Scientist: The target is a bacterial plasmid partition protein: MGVKFKYMNIKIKDRINTTKNQSENEISFNEDKIERFLFLKERLAINFQKEIHNKIETMKILKEIKDKEYYKLDGYQNFEMFTRNYKIAKSQAYEYLRIANAIEEGLVKEKDIIENGIQNSLFLLKDKEGMKIKKSNRNFIRPLRFQFKTENAYIYYKSKAKFTSFLLEKLLKDKEELLNEIMKEYKKYRKYK

The starting binder is: GPEGLTMEEQVETAREMLKELERLIEEGDSKGAFKASHKLAKFFRLSIQQAELAGDEAFKELYELFDIAAQANQLADAFWAKVEAAK

Predicted structure:
């Protein structure tokens, strides 16, 4: 009679202590997971900064190679042939040169590129270059770019660019009801496509 | 944090923090090691940000910080895998 009661009490105490230790270990490991996550977040930020830093250095290197014509030392006839060997697209290579030139001219700082990113810096740089290069007669509003879905529409509006600009302004200013009707049709179209 | 330190002092501080991380790992102090790894990574992020503000003058120190950070990451990753496998 007394032996069975002793075994039950011992079992209960052991299970309570085991459960408490498992709960404490789970809480402790969860805290470790939080520190691991915070560590990885810092590494992510560092890697992003390192990538931007390396790209800026590449831009400066490409500028020197182009300006000094060092690509000819490797037998390349022009800079584009040299950059193609490094798998750099023509448009990307010239974007890199534009940024490197802007840094040298003081139009943009390296720290601003690191903070705001390359695309934002290119956007701001286009505005500054536009003010510097464009004649006084030119429109200072940035061009709006979009893709036509059909060749016929492209040809029609391309041949009538000034009319197209007038048309869009007219719709906004004087034909708001028509513009709203077309907007409703567009929303239906996008919802079902 | 690295505020108020020269770039050379920040590199030396980072090396000292790396040695402390190594010590905590050798002792098996997982709590200390994970906190130290996070603290060191935050120190690197802030130090790299200050090196960017200093420009070309800090180029050597920036690369030294990247190298120390890579060593710290390798140690922290290996230790995490060891602790996680023991669960």
């Amino acid at each position: 009679m007394g032996v069975k009661f002793k075994y039950m009490n011992i079992k209960i105490k052991d299970r309570i202590n085991t459960t408490k230790n498992q709960s404490e270990n789970e809480i402790s490991f969860n805290e470790d997971k939080i520190e691991r996550f915070l560590f990885l977040k810092e590494r992510l930020a560092i890697n992003f900064q390192k990538e931007i830093h390396n790209k800026i250095e590449t831009m400066k290197i490409l500028k020197e190679i182009k300006d000094k014509e060092y690509y000819k030392l490797d037998g390349y006839q022009n800079f584009e042939m040299f950059t193609r060997n490094y798998k750099i697209a023509k448009s990307q290579a010239y974007e890199y040169l534009r940024i490197a030139n802007a840094i040298e001219e003081g139009l943009v700082k390296e720290k601003d590129i690191i903070e705001n990113g390359i695309q934002n810096s290119l956007f701001l740089l286009k505005d500054k270059e536009g003010m510097k290069i464009k004649k006084s007669n030119r429109n200072f509003i940035r061009p709006l770019r979009f893709q036509f879905k059909t060749e016929n529409a492209y040809i029609y509006y391309k041949s009538k660019a000034k009319f197209t600009s007038f048309l869009l302004e007219k719709l906004l200013k004087d034909k708001e009801e028509l513009l709203n009707e077309i907007m409703k049709e567009y929303k239906k179209y996008r919802k079902y496509k | 944090g690295p505020e108020g330190l020269t770039m050379e002092e920040q590199v030396e501080t980072a090396r000292e923090m790396l040695k402390e991380l190594e010590r905590l790992i050798e002792e098996g102090d997982s709590k200390g090691a994970f906190k130290a790894s996070h603290k060191l990574a935050k120190f690197f992020r802030l130090s790299i940000q200050q090196a960017e503000l200093a420009g070309d003058e800090a180029f050597k120190e920036l690369y030294e910080l990247f190298d120390i950070a890579a060593q710290a990451n390798q140690l922290a990753d290996a230790f995490w895998a060891k602790v996680e496998a023991a669960k």

All structures and effects on binding here are computed estimates, untested by experiment.

Binder K35, in helix 2, rests against target E35. What does K35A do?

Colleague: The modelled interaction is essentially unchanged, so the parent sequence keeps K35. Alanine only grazes E35, which suggests that the lysine's contact adds little despite the opposite charges.

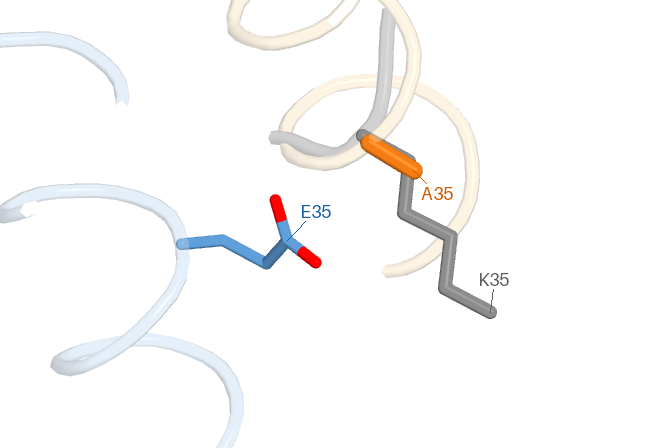
K35A beside target E35, with the old side chain gray, the new one orange and target residues blue. Here and below, any dashes link polar atoms that lie close in one sampled model; the text goes by what most predictions agree on, which may be fewer bonds.

Scientist: On the same helix, binder S37 lies against target F39. How does S37I fare?

Colleague: It is predicted to destabilize the complex severely. No reliable bound arrangement emerges, so the new contacts are unknown. A hydrophobic group can suit a phenylalanine, but the branched isoleucine probably needs more room than this spot offers.

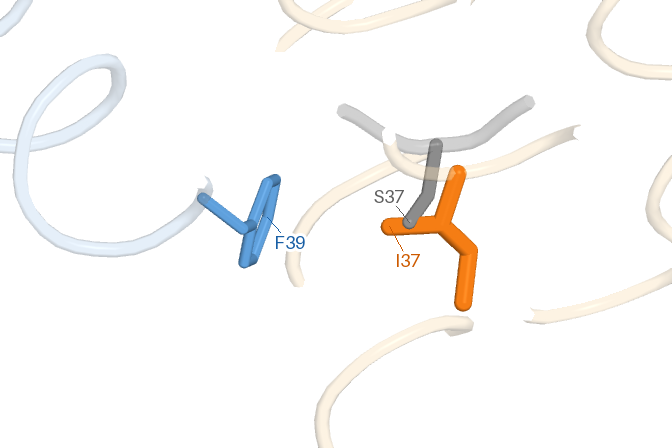
S37I beside target F39.

Scientist: Binder S30 in helix 2 just brushes target D32, while D77 in helix 3 forms salt bridges with target R36 and R43. What about S30E+D77E?

Colleague: That variant ranks lower, and its placement on the target is uncertain. Glutamate at 30 might be repelled by D32, or the longer acid at 77 might fit poorly between the arginines. Either mutation could be responsible.

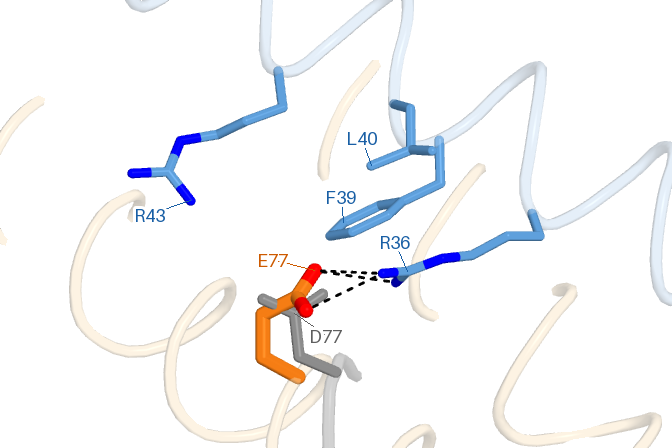
D77E with target R36, F39, L40 and R43.

Scientist: Binder W80, in helix 3, nestles against target F29, D32, K33 and R36. What happens with D77E+W80R, which also alters the aspartate bridging the arginines?

Colleague: The modelled interaction gets much weaker, with no dependable pose. Arginine replaces a broad aromatic surface with a positive charge near target K33 and R36, a plausible cost, though D77E may contribute too.

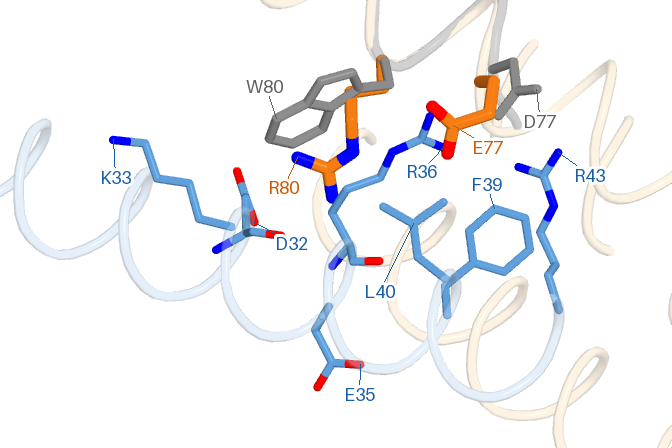
D77E+W80R laid onto the parent sequence's pose, with target residues including D32, K33, R36 and R43.

Scientist: And L62N+W80R? It replaces the same tryptophan along with binder L62, which skims target H53 from helix 3.

Colleague: This ranks far below the parent sequence, and again the binder cannot be placed with confidence. The recurrence casts suspicion on W80R, but asparagine is a poor helix former and could do its own harm.

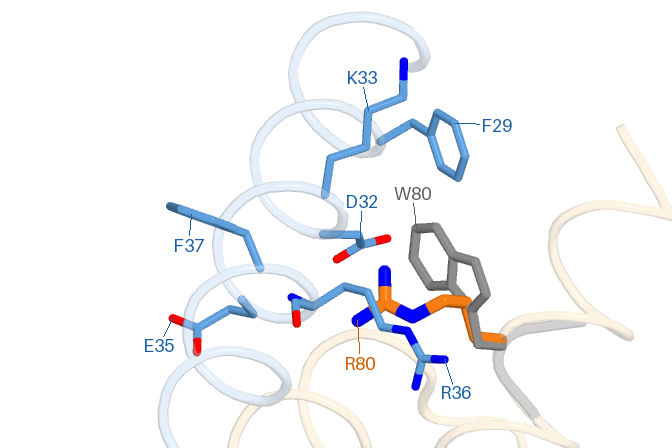
W80R laid onto the parent sequence's pose, with target residues including F29, D32, K33 and R36.

Scientist: Binder H38, in helix 2, hydrogen-bonds to target E35 and touches L38 and F39. What comes of H38R+W80R?

Colleague: A large destabilization is predicted, with no trustworthy structure to inspect. Arginine may not fit the histidine's niche. Every variant containing W80R falls sharply, which points to the lost aromatic packing, although that mutation never appears alone. The starting binder remains the parent sequence.

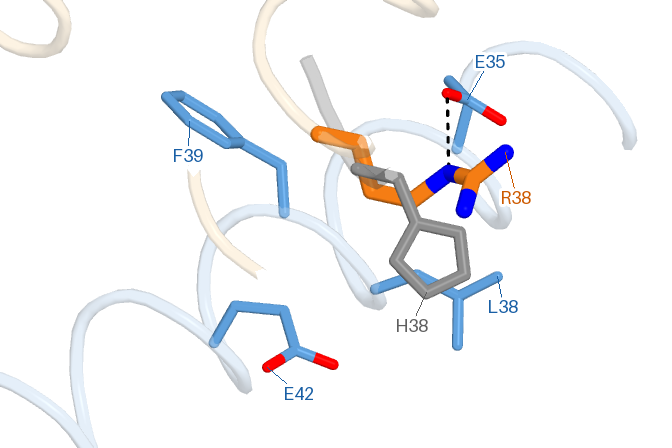
H38R with target E35, L38, F39 and E42.

Scientist: Binder F59 in helix 3 has no consistent target contact, and K87 in the terminal loop leans on target F29. How does F59R+K87Q compare?

Colleague: It ranks higher and becomes the parent sequence. R59 lies against target H53 and hydrogen-bonds to it, despite a nearby like charge on target K60, while Q87 retains the F29 contact. The added polar contact may explain the gain, but the two mutations are not separated.

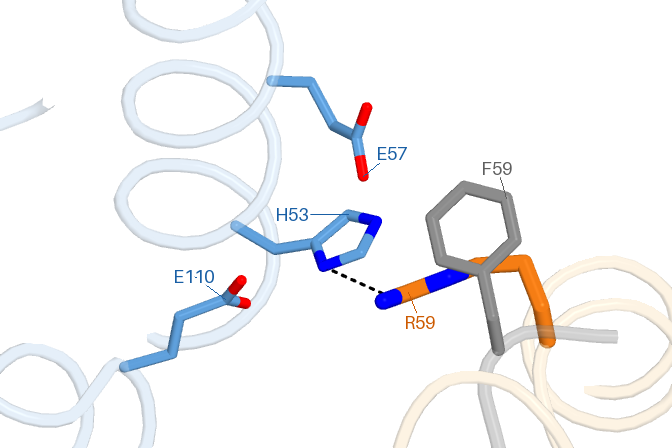
F59R with target H53, E57 and E110.

Scientist: Binder E22, in helix 1, makes no lasting contact with the target. Does E22D matter?

Colleague: The ranking hardly moves, and E22 stays. Aspartate finds no steady partner either, so shortening this acid seems to leave the interface alone.

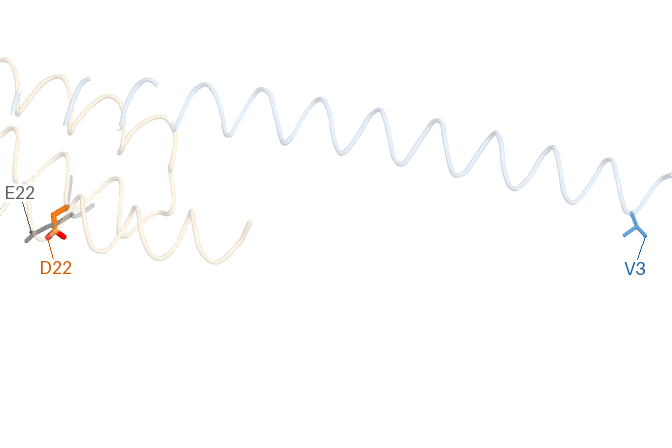
E22D with target V3.

Scientist: Binder K82, in helix 3, also lacks a regular partner on the target. What does K82V give?

Colleague: About the same predicted stability, so it is not carried forward. V82 and binder I25 touch target Y7, binder E22 forms a salt bridge with target K6, and binder G28 makes a backbone hydrogen bond with target K13. Meanwhile, binder K31 loses its hydrogen bonds and packing with target S28. The gains and losses may cancel.

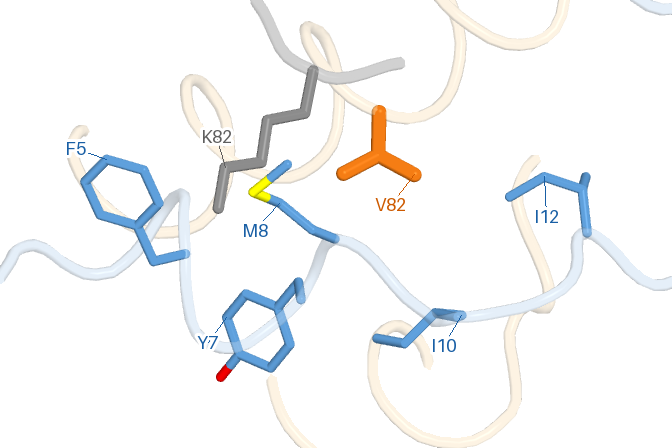
K82V with target F5, Y7, M8, I10 and I12.

Scientist: In helix 3, binder F79 has no steady target contact, unlike W80 with its patch of F29, D32, K33 and R36. What about F79L+W80F?

Colleague: The variant ranks roughly level, leaving the parent sequence as it is. L79 remains unengaged, and F80 keeps that patch except for D32. Binder S37 and H38 lose contact with target F39, while binder F34, I48 and V83 reach target E35, Q49 and F29, respectively. A smaller aromatic ring at 80 appears adequate, at least in this pairing.

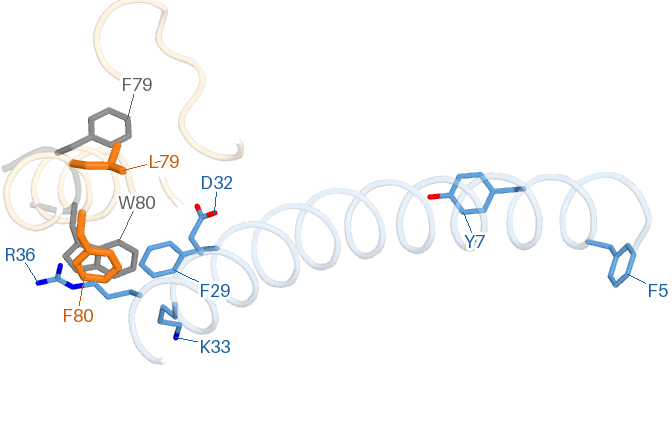
F79L+W80F with target F5, Y7, F29, D32, K33 and R36.

Scientist: Also in helix 3, binder R59 hydrogen-bonds to target H53, and N73 sits against target R43. How does R59I+N73F do?

Colleague: There is no appreciable change in the modelled interaction, and neither mutation is kept. F73 spreads across target F39, R43 and I46, but I59 gives up the hydrogen bond and scarcely reaches H53. Binder F34 and H38 also gain packing with target E35, and binder E84 with target F29. A benefit at 73 could be offsetting a loss at 59, or both could be nearly neutral.

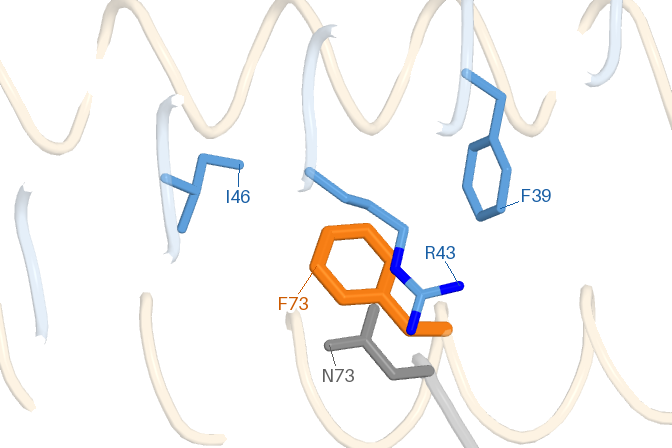
N73F with target F39, R43 and I46.

Scientist: Binder E52, in helix 2, contacts target I114. What is the effect of E52M?

Colleague: It is predicted to stabilize the complex and joins the parent sequence. Methionine touches target Q49 and H53 as well as I114. Binder F34, I48 and L53 gain contacts with target E35, Q49 and I114, respectively, though binder R59 loses its packing against H53. A flexible, nonpolar chain probably suits the isoleucine's surroundings better than a carboxylate, which is costly to shield from water.

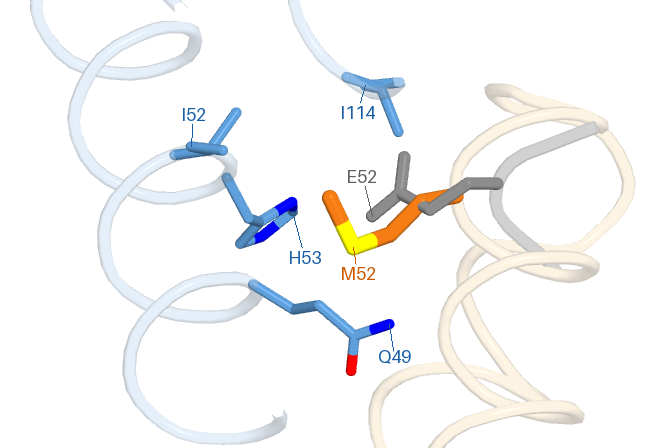
E52M with target Q49, I52, H53 and I114.

Scientist: Binder F44 in helix 2 only grazes target I46, and A72 in helix 3 has no persistent target contact. Where does F44L+A72V land?

Colleague: The modelled interaction gets stronger, and both mutations are carried forward. V72 reaches target F39, L44 still makes only glancing contact with I46, and binder Y63 now meets target H53. Valine may fill a small hydrophobic gap, but leucine could also help the binder's helices settle, so the credit belongs to the pair.

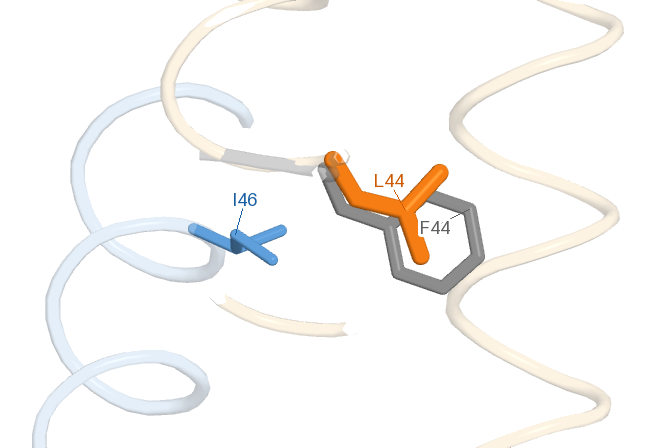
F44L beside target I46.

Scientist: Binder M52 now lies among target Q49, I52, H53 and I114. What does M52F do there?

Colleague: It ranks lower, so methionine stays. Phenylalanine keeps those neighbours except I52. The hydrogen bond between binder Q49 and target Q49 disappears, as does the contact of binder L53 with target I114. Binder F66 gains target I46, and binder R59 regains packing with H53 but approaches the positive target K60. The rigid ring probably follows this surface less well than methionine does.

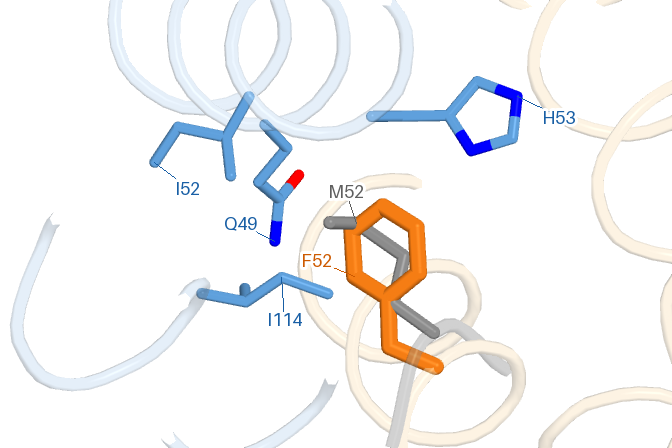
M52F with target Q49, I52, H53 and I114.

Scientist: Binder A41, in helix 2, is tucked against target F39 and E42. What about A41R?

Colleague: The predicted complex is greatly destabilized, and the mutation is dropped. Arginine still touches both residues, but the binder shifts. Binder F34 picks up target L38, while binder K31 loses its hydrogen bonds to target S28 and its packing against D32. The site is probably too tight for arginine, even with an acid next to it.

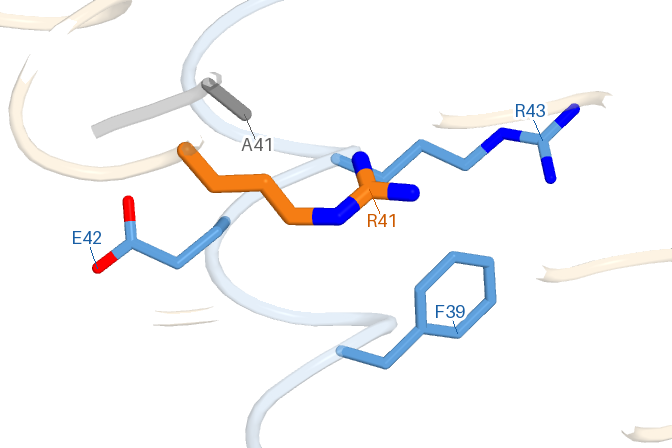
A41R with target F39, E42 and R43.

Scientist: Which design ranks highest overall?

Colleague: The one carrying F44L+E52M+F59R+A72V+K87Q, which ranks far above the start and has a confidently predicted interface. Its sequence is: GPEGLTMEEQVETAREMLKELERLIEEGDSKGAFKASHKLAKFLRLSIQQAMLAGDEARKELYELFDIAAQVNQLADAFWAKVEAAQ

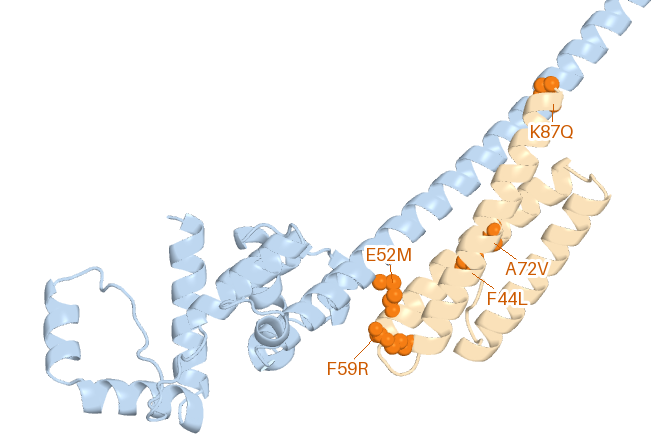
The whole final complex, with the target pale blue, the binder pale orange and side chains that differ from the start as orange spheres.

Scientist: What does this target want from a binder?

Colleague: The predictions favor a close fit of helices 2 and 3 around target F39, with small binder residues at 37 and 41, and H38, V72 and A76 alongside. Complementary charges flank that patch: binder K31 pairs with target E31 and D32, R45 with target E42, and D77 with target R36 and R43. Position 80 appears to want an aromatic ring against target F29, K33 and R36.

Farther along, they favor flexible, nonpolar methionine at binder 52, beside target I52 and I114. Binder L62, Y63 and F66 surround target H53, and binder R59 forms a salt bridge with target E57 in the final model, though arginine there is not shown to be essential.

They argue against bulky side chains at 37 or 41, glutamate or phenylalanine at 52 and, judging from paired mutations only, arginine at 80.